The target is the putative pre-16S rRNA nuclease of Bacillus mycoides.

Target sequence: MRILGLDVGTKTVGVAMSDEMGWTAQGLETIRINEERGHFGFDRISELVKQYNVDKIVVGLPKNMNGTIGPRGEACQQFAENLRNLLQLEVVMWDERLSTMAAERLLISADVSRKKRKQVIDKMAAVVILQGFLDSK

Starting minibinder sequence: MTAYDVMEQAIRRAVARRGTNETVRLGLKAFLRHEERHGEDPSADEFFEAFQFGLILTKRLQEERAAERARRLHQ

Every structure and outcome described here is computed, and none rests on a measurement.

The first mutant carries K29→Y and K59→E in the binder, and the short version is worse predicted binding than the starting design. Originally, K29 in helix 2 lies against target A110 and forms a salt bridge with target D111, while K59 in helix 3 rests on target T24 and pairs with target D135. The mutant cannot be placed reliably on the target. Removing both positive charges, and bringing a glutamate near an aspartate, plausibly explains the decline. The starting design remains the parent sequence.

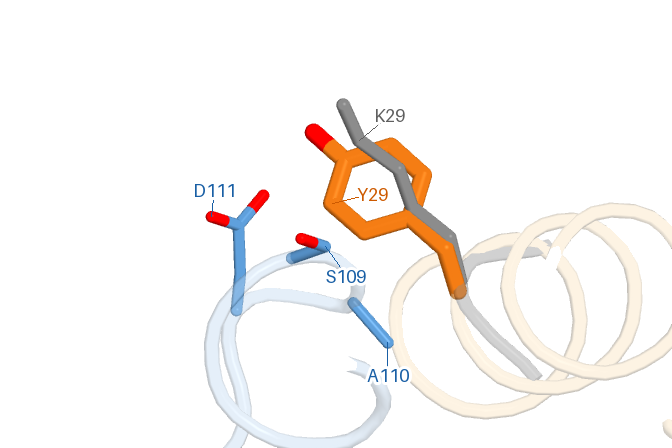
Binder K29→Y is overlaid on the earlier pose near target S109, A110 and D111, with the old side chain gray, the new one orange and target residues blue. These views use one predicted model apiece and draw its polar contacts as dashes; a bond that most other predictions lack is treated as absent in the text.

For E63→R in the binder, the predicted binding verdict is greatly improved. The glutamate in helix 3 lies against target W23. Arginine keeps that contact and adds a hydrogen bond to target T24, and binder Q52 gains one to the backbone of target A25. A long side chain ending in hydrogen-bond donors appears to suit this target loop. E63→R is carried forward into the parent sequence.

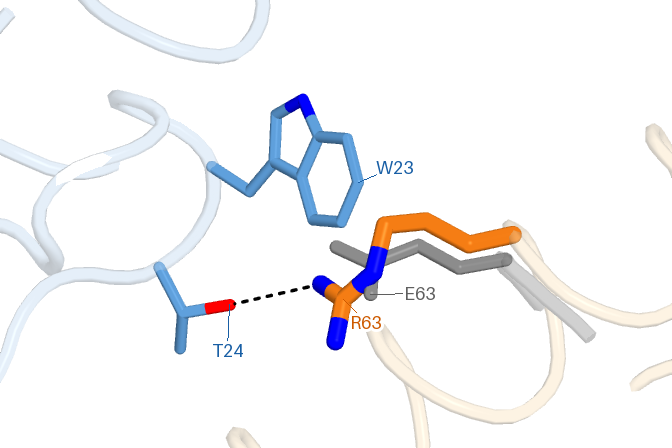
Binder E63→R is shown with target W23 and T24.

It would seem that K59→N leaves predicted affinity for the target much lower. Asparagine hydrogen-bonds to target T24 but gives up the salt bridge with target D135. The binder also loses the hydrogen bonds from Q52 to target A25 and from R63 to target T24, along with the contact between F51 and target V127. A short, neutral side chain apparently cannot hold this part of helix 3 as lysine does.

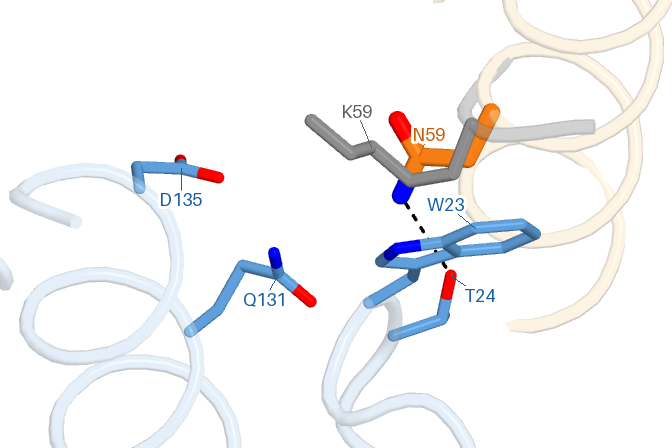
Binder K59→N is shown with target W23, T24, Q131 and D135.

Modelling of F48→N against the target places it far below the parent sequence. Binder F48, in helix 3, sits against K123, M124 and V127 of a target helix. With asparagine, no dependable bound arrangement emerges. A small polar amide is probably a poor substitute for a ring that covers two hydrophobic side chains and the aliphatic stem of a lysine.

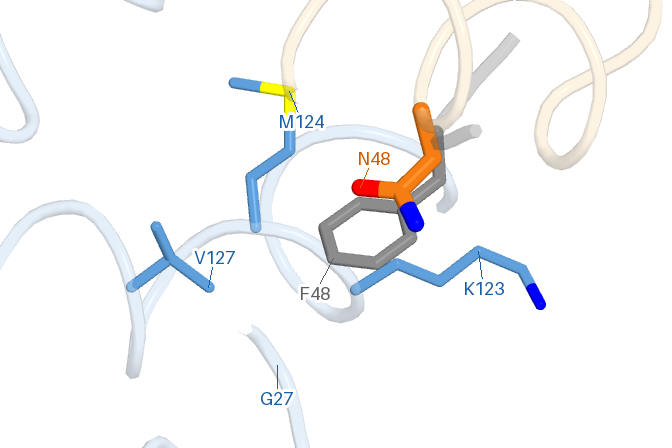
Binder F48→N is shown with target G27, K123, M124 and V127.

The short version for L28→E is that binding is expected to be much worse. Binder L28, in helix 2, only grazes target L106 and A110, yet the mutant has no well-defined position on the target. Such light contacts do not explain so large an effect. One possibility is that a carboxylate is costly to bury beside this nonpolar patch, even where leucine contributes little directly.

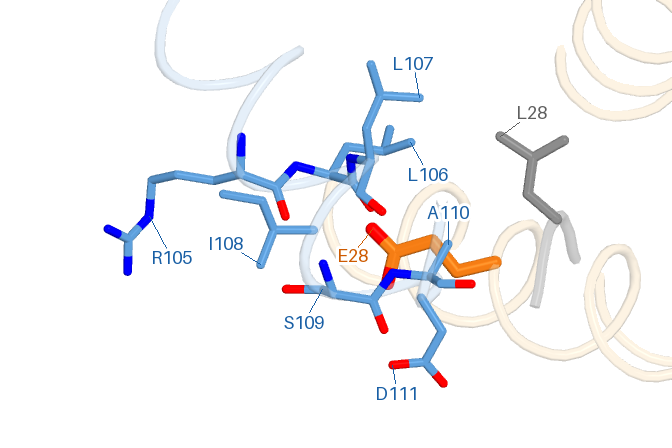
Binder L28→E is overlaid on the earlier pose beside target residues R105 through D111.

With F48→D and K59→R together, the computed binding verdict is greatly worsened. The parent's F48 covers target K123, M124 and V127, and its K59 pairs with target D135, whereas the mutant's contacts are uncertain. Arginine preserves the positive charge, so suspicion falls on the aspartate facing a hydrophobic surface, in line with F48→N. The pair does not reveal whether arginine alone would be tolerated.

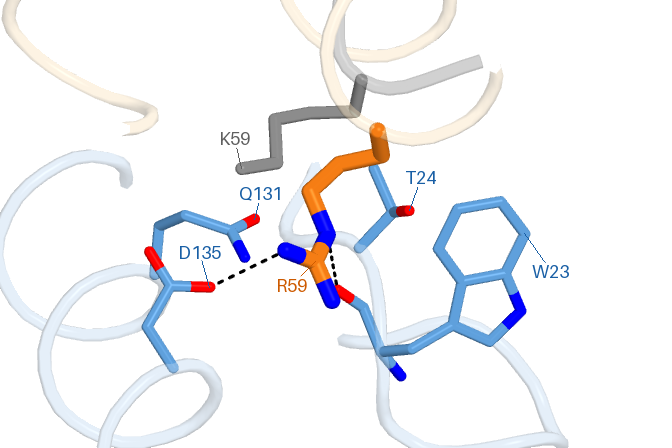
Binder K59→R is shown with target W23, T24, Q131 and D135.

Combining L28→F with F48→N would seem to leave modelled affinity far lower. The first replacement enlarges a side chain at the edge of target L106 and A110, and the second removes the ring from target K123, M124 and V127. No trustworthy complex results. F48→N is already strongly unfavorable alone, and an aromatic ring added to helix 2 evidently does not rescue it.

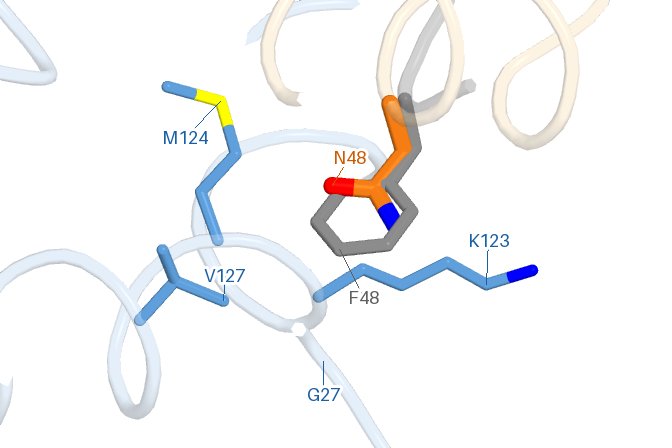
Binder F48→N is drawn beside target G27, K123, M124 and V127.

Prediction places K59→Q far below the parent sequence. Lysine touches target T24 and pairs with target D135, but the glutamine mutant cannot be positioned with any certainty. Glutamine reaches farther than asparagine and is likewise neutral. Since both fare poorly as single replacements, the positive charge opposite target D135 probably matters more than polarity alone.

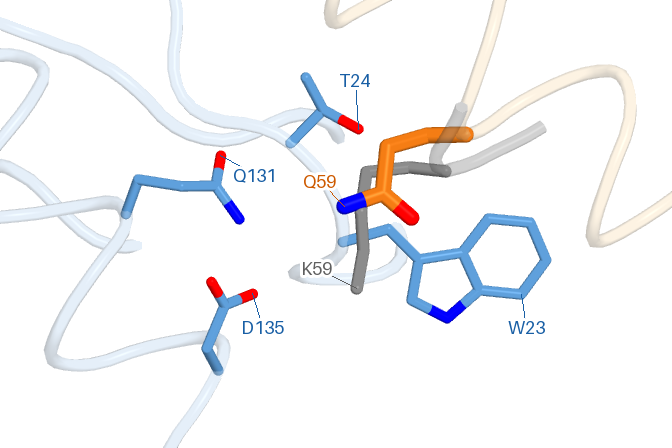
Binder K59→Q is shown with target W23, T24, Q131 and D135.

For T20→N with D41→Y, the short version is that binding is predicted to be much weaker. Binder T20, in helix 2, only brushes target D135, while binder D41, in the loop before helix 3, forms a salt bridge with target K116. The mutant's binding mode is unresolved. Tyrosine cannot supply that charge pair, which is the more obvious explanation, although an effect of T20→N cannot be excluded.

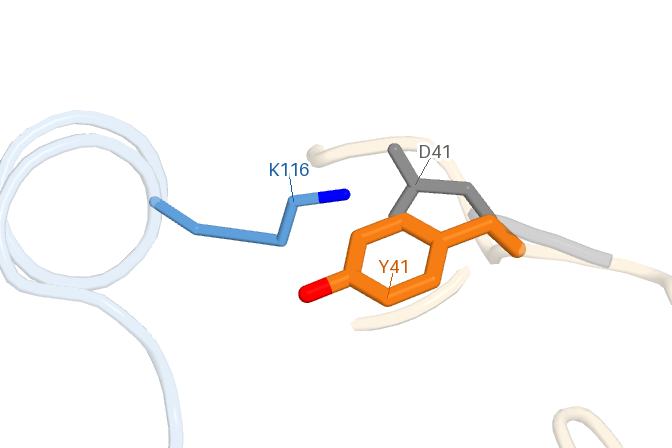
Binder D41→Y is shown with target K116.

The predicted verdict on D45→Y with L55→Q, both in binder helix 3, is sharply worsened binding. In the parent, D45 pairs with target K123 and L55 leans on target Q131. No reliable contacts can be assigned to the mutant. It trades a charge for a bulky ring and a hydrophobic side chain for a polar one, and either change could be responsible.

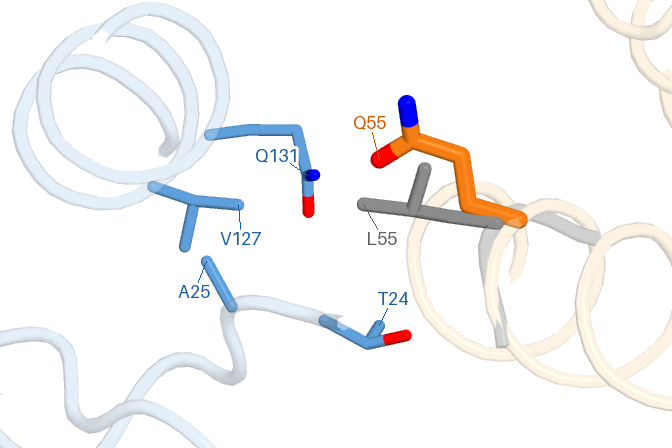
Binder L55→Q is shown with target T24, A25, V127 and Q131.

It would seem that F48→V with L55→V leaves expected affinity much lower. Binder V48 touches target V120 and M124 but misses K123 and V127, which phenylalanine reaches, and binder V55 scarcely meets target Q131. Binder F51 exchanges target V127 for L107, and the hydrogen bonds from binder Q52 and R63 to target A25 and T24, respectively, disappear. Hydrophobic character alone thus appears insufficient, as the shorter side chains seem to seat helix 3 differently.

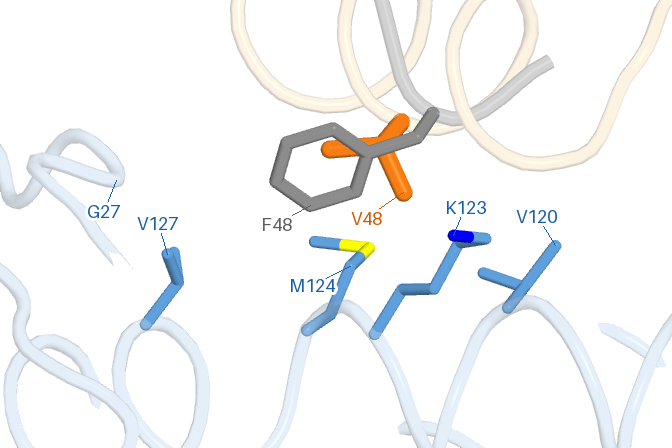
Binder F48→V is shown with target G27, V120, K123, M124 and V127.

Modelling of binder V24→I against the target places it above the parent sequence. Both valine and isoleucine at this helix 2 position rest against target L106, and no contacts change elsewhere. The extra carbon may fill the space beside the leucine more completely while keeping the same branched, nonpolar character. V24→I joins E63→R in the parent sequence.

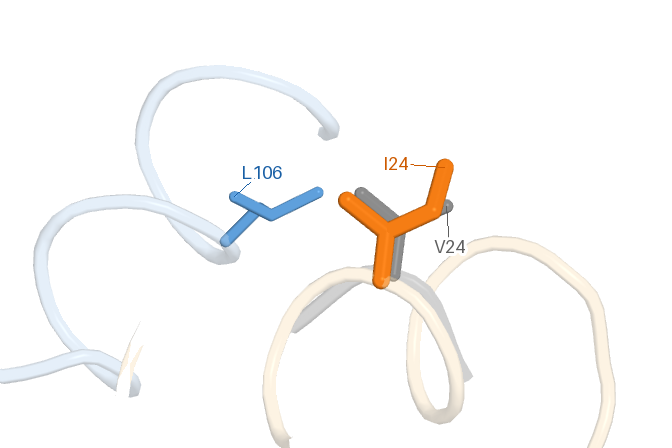
Binder V24→I is shown with target L106.

The short version for P42→D is far worse predicted binding. In the binder loop, the backbone of P42 hydrogen-bonds to target K116. Aspartate forms a salt bridge with that lysine instead, but neighboring binder D41 loses its own. The new charge pair therefore only displaces an existing one, and losing proline may also loosen a loop that presents its backbone to the target.

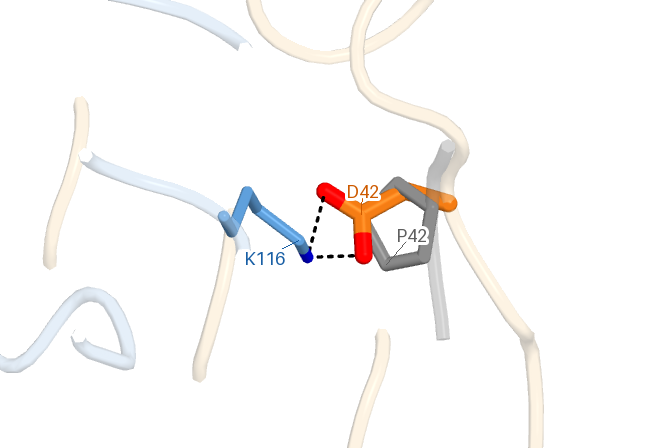
Binder P42→D is shown with target K116.

For R25→A with F47→I in the binder, the computed binding verdict is greatly improved. R25, in helix 2, touches target S109 and hydrogen-bonds to its backbone, whereas alanine lies against target L106. In helix 3, I47 keeps the phenylalanine's contacts with target V112 and V120 but not L107. Binder N21 and F51 now also reach target L106, and binder L28 settles onto target A110. The smaller side chains may let the binder approach more closely, though neither can be credited separately. Both are carried forward into the parent sequence.

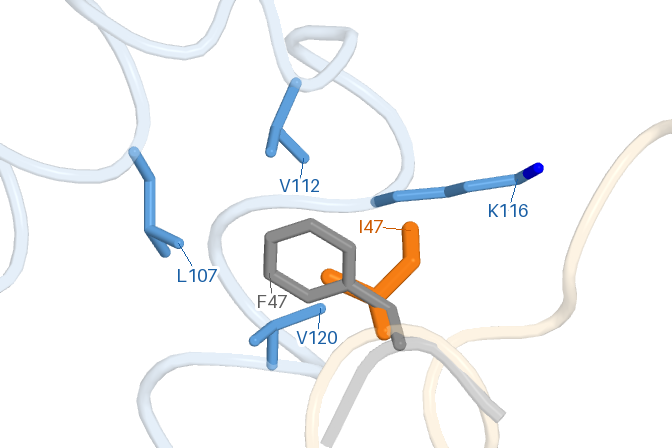
Binder F47→I is shown with target L107, V112, K116 and V120.

It would seem that D45→T leaves predicted affinity about where it was. The salt bridge from binder D45 to target K123 becomes a hydrogen bond from threonine to the same lysine. A neutral polar partner appears adequate here, in contrast to binder position 59, so salt bridges need not be equally valuable. The parent sequence keeps D45.

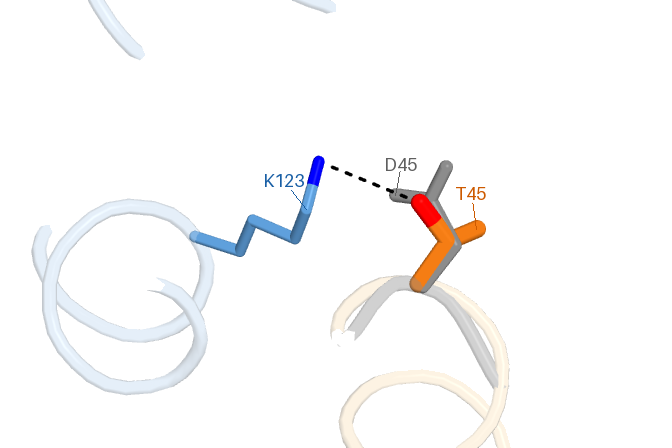
Binder D45→T is shown with target K123.

Computation places the binder mutant with A25→Y and F51→I far below the parent sequence. Tyrosine retains target L106 and adds S109, but I51 touches only target M124, where phenylalanine spans L106, M124 and V127. Binder N21 leaves target L106, binder K29 loses its salt bridge with target D111, and binder L32 moves from target V112 to A110. Added bulk may displace helix 2 while the missing ring thins the hydrophobic center, but the two effects are not separated.

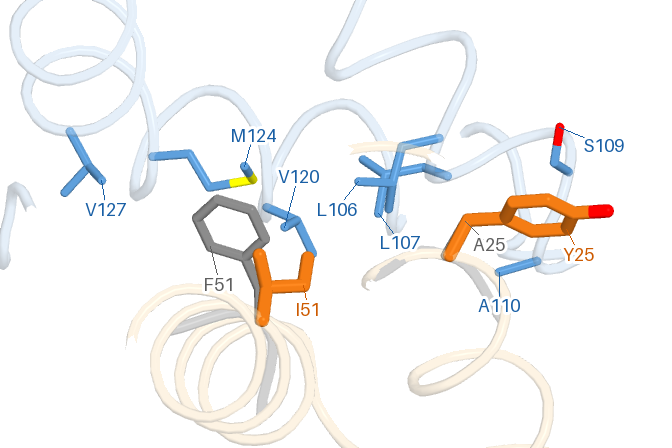
Binder F51→I and A25→Y are shown with target residues including L106, S109, M124 and V127.

For binder A25→Q with K59→Y, the short version is that binding is expected to be much poorer. Glutamine contacts target S109 in place of L106, and binder N21 also loses that leucine. Y59 lies against target T24, Q131 and D135, with a hydrogen bond to the aspartate replacing the salt bridge. Binder Q52 and R63 lose their respective hydrogen bonds to target A25 and T24. The tyrosine's broader contact apparently fails to offset the combined losses on both helices.

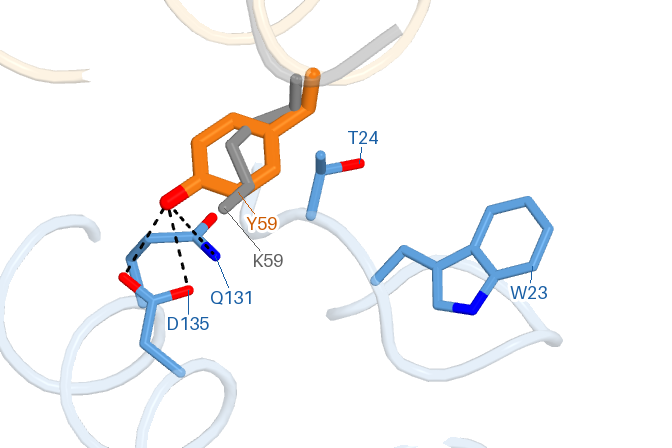
Binder K59→Y is shown with target W23, T24, Q131 and D135.

The modelled binding verdict for L28→F with K29→E is worsened. Both parent residues contact target A110, and K29 also pairs with target D111. In the mutant, F28 meets target L107 and E29 meets target L106, without the salt bridge. Binder N21, I24 and A25 all leave target L106, while binder L32 gains target L106 and L107 and binder E36 reaches target A110. This suggests that helix 2 slides along the target into a less favorable register, perhaps through added bulk, charge repulsion or both.

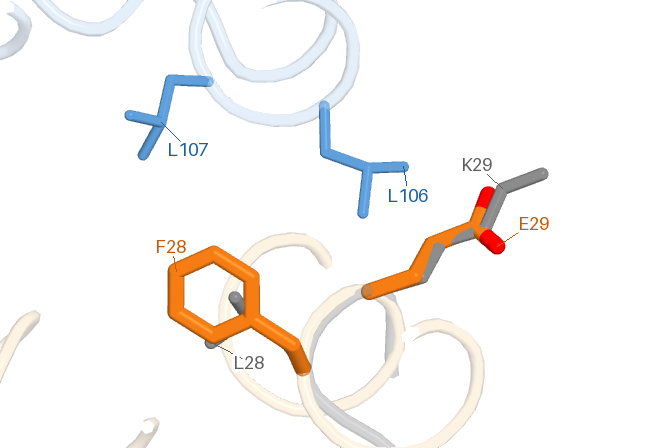
Binder L28→F and K29→E are shown with target L106 and L107, with the earlier binder overlaid on the new pose.

Together, L55→I and R63→I would seem to leave predicted affinity far lower. I55 still touches target Q131 and I63 still touches target W23, but the arginine's hydrogen bond to target T24 is gone. Binder Q52 loses its bond to target A25, binder F51 loses target V127, and binder L32 shifts from target V112 to A110. The lost hydrogen bonds are those gained with E63→R, which points toward position 63, although the β-branched isoleucine at 55 may contribute.

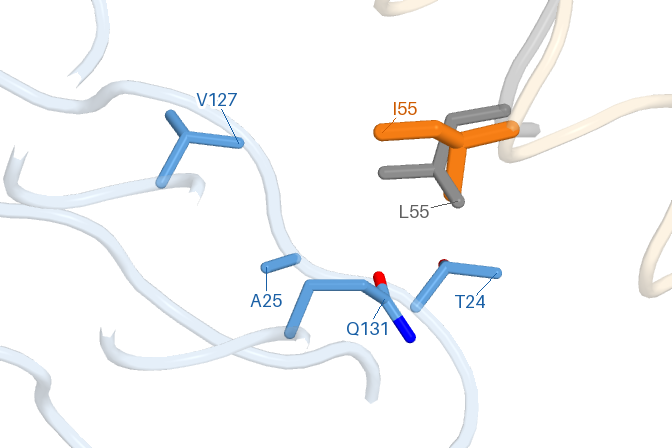
Binder L55→I is shown with target T24, A25, V127 and Q131.

The best design of the series carries V24→I, R25→A, F47→I and E63→R. It is predicted to bind far better than the starting design, and its interface is modelled with confidence.

Final sequence: MTAYDVMEQAIRRAVARRGTNETIALGLKAFLRHEERHGEDPSADEIFEAFQFGLILTKRLQRERAAERARRLHQ

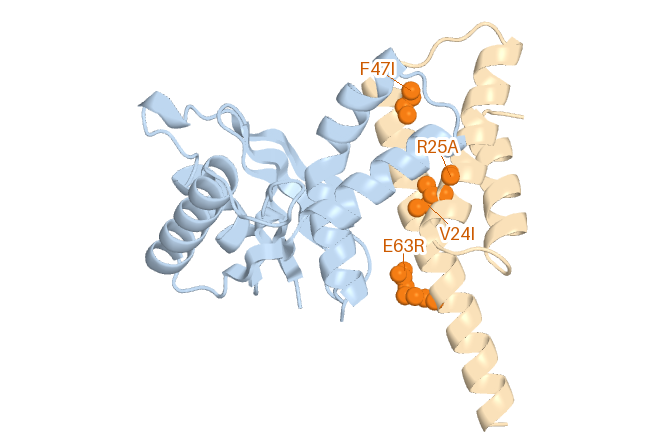
The final complex is shown with the target pale blue, the binder pale orange and the side chains that differ from the start as orange spheres.

The predictions favor a hydrophobic center with large and small side chains in particular places. Binder F48 and F51 cover target M124 and V127, with I47 against target V112 and V120 and L55 against target Q131. On helix 2, binder I24 and a small A25 fit against target L106, and L28 meets target A110. The support for A25 and I47 is joint, and that for F51 and L55 comes only from double mutants.

Around this center, the predictions favor binder K59 opposite target D135, and R63 and Q52 as hydrogen-bond partners for the target segment from T24 to G27. They also favor keeping binder K29 opposite target D111 and the D41–P42 loop beside target K116, while binder position 45 accepts either aspartate or threonine against target K123. They disfavor polar or small residues at binder position 48, a negative charge at 28, neutral amides at 59 and aspartate in place of P42. Less certainly, they also count against renewed bulk at binder position 25.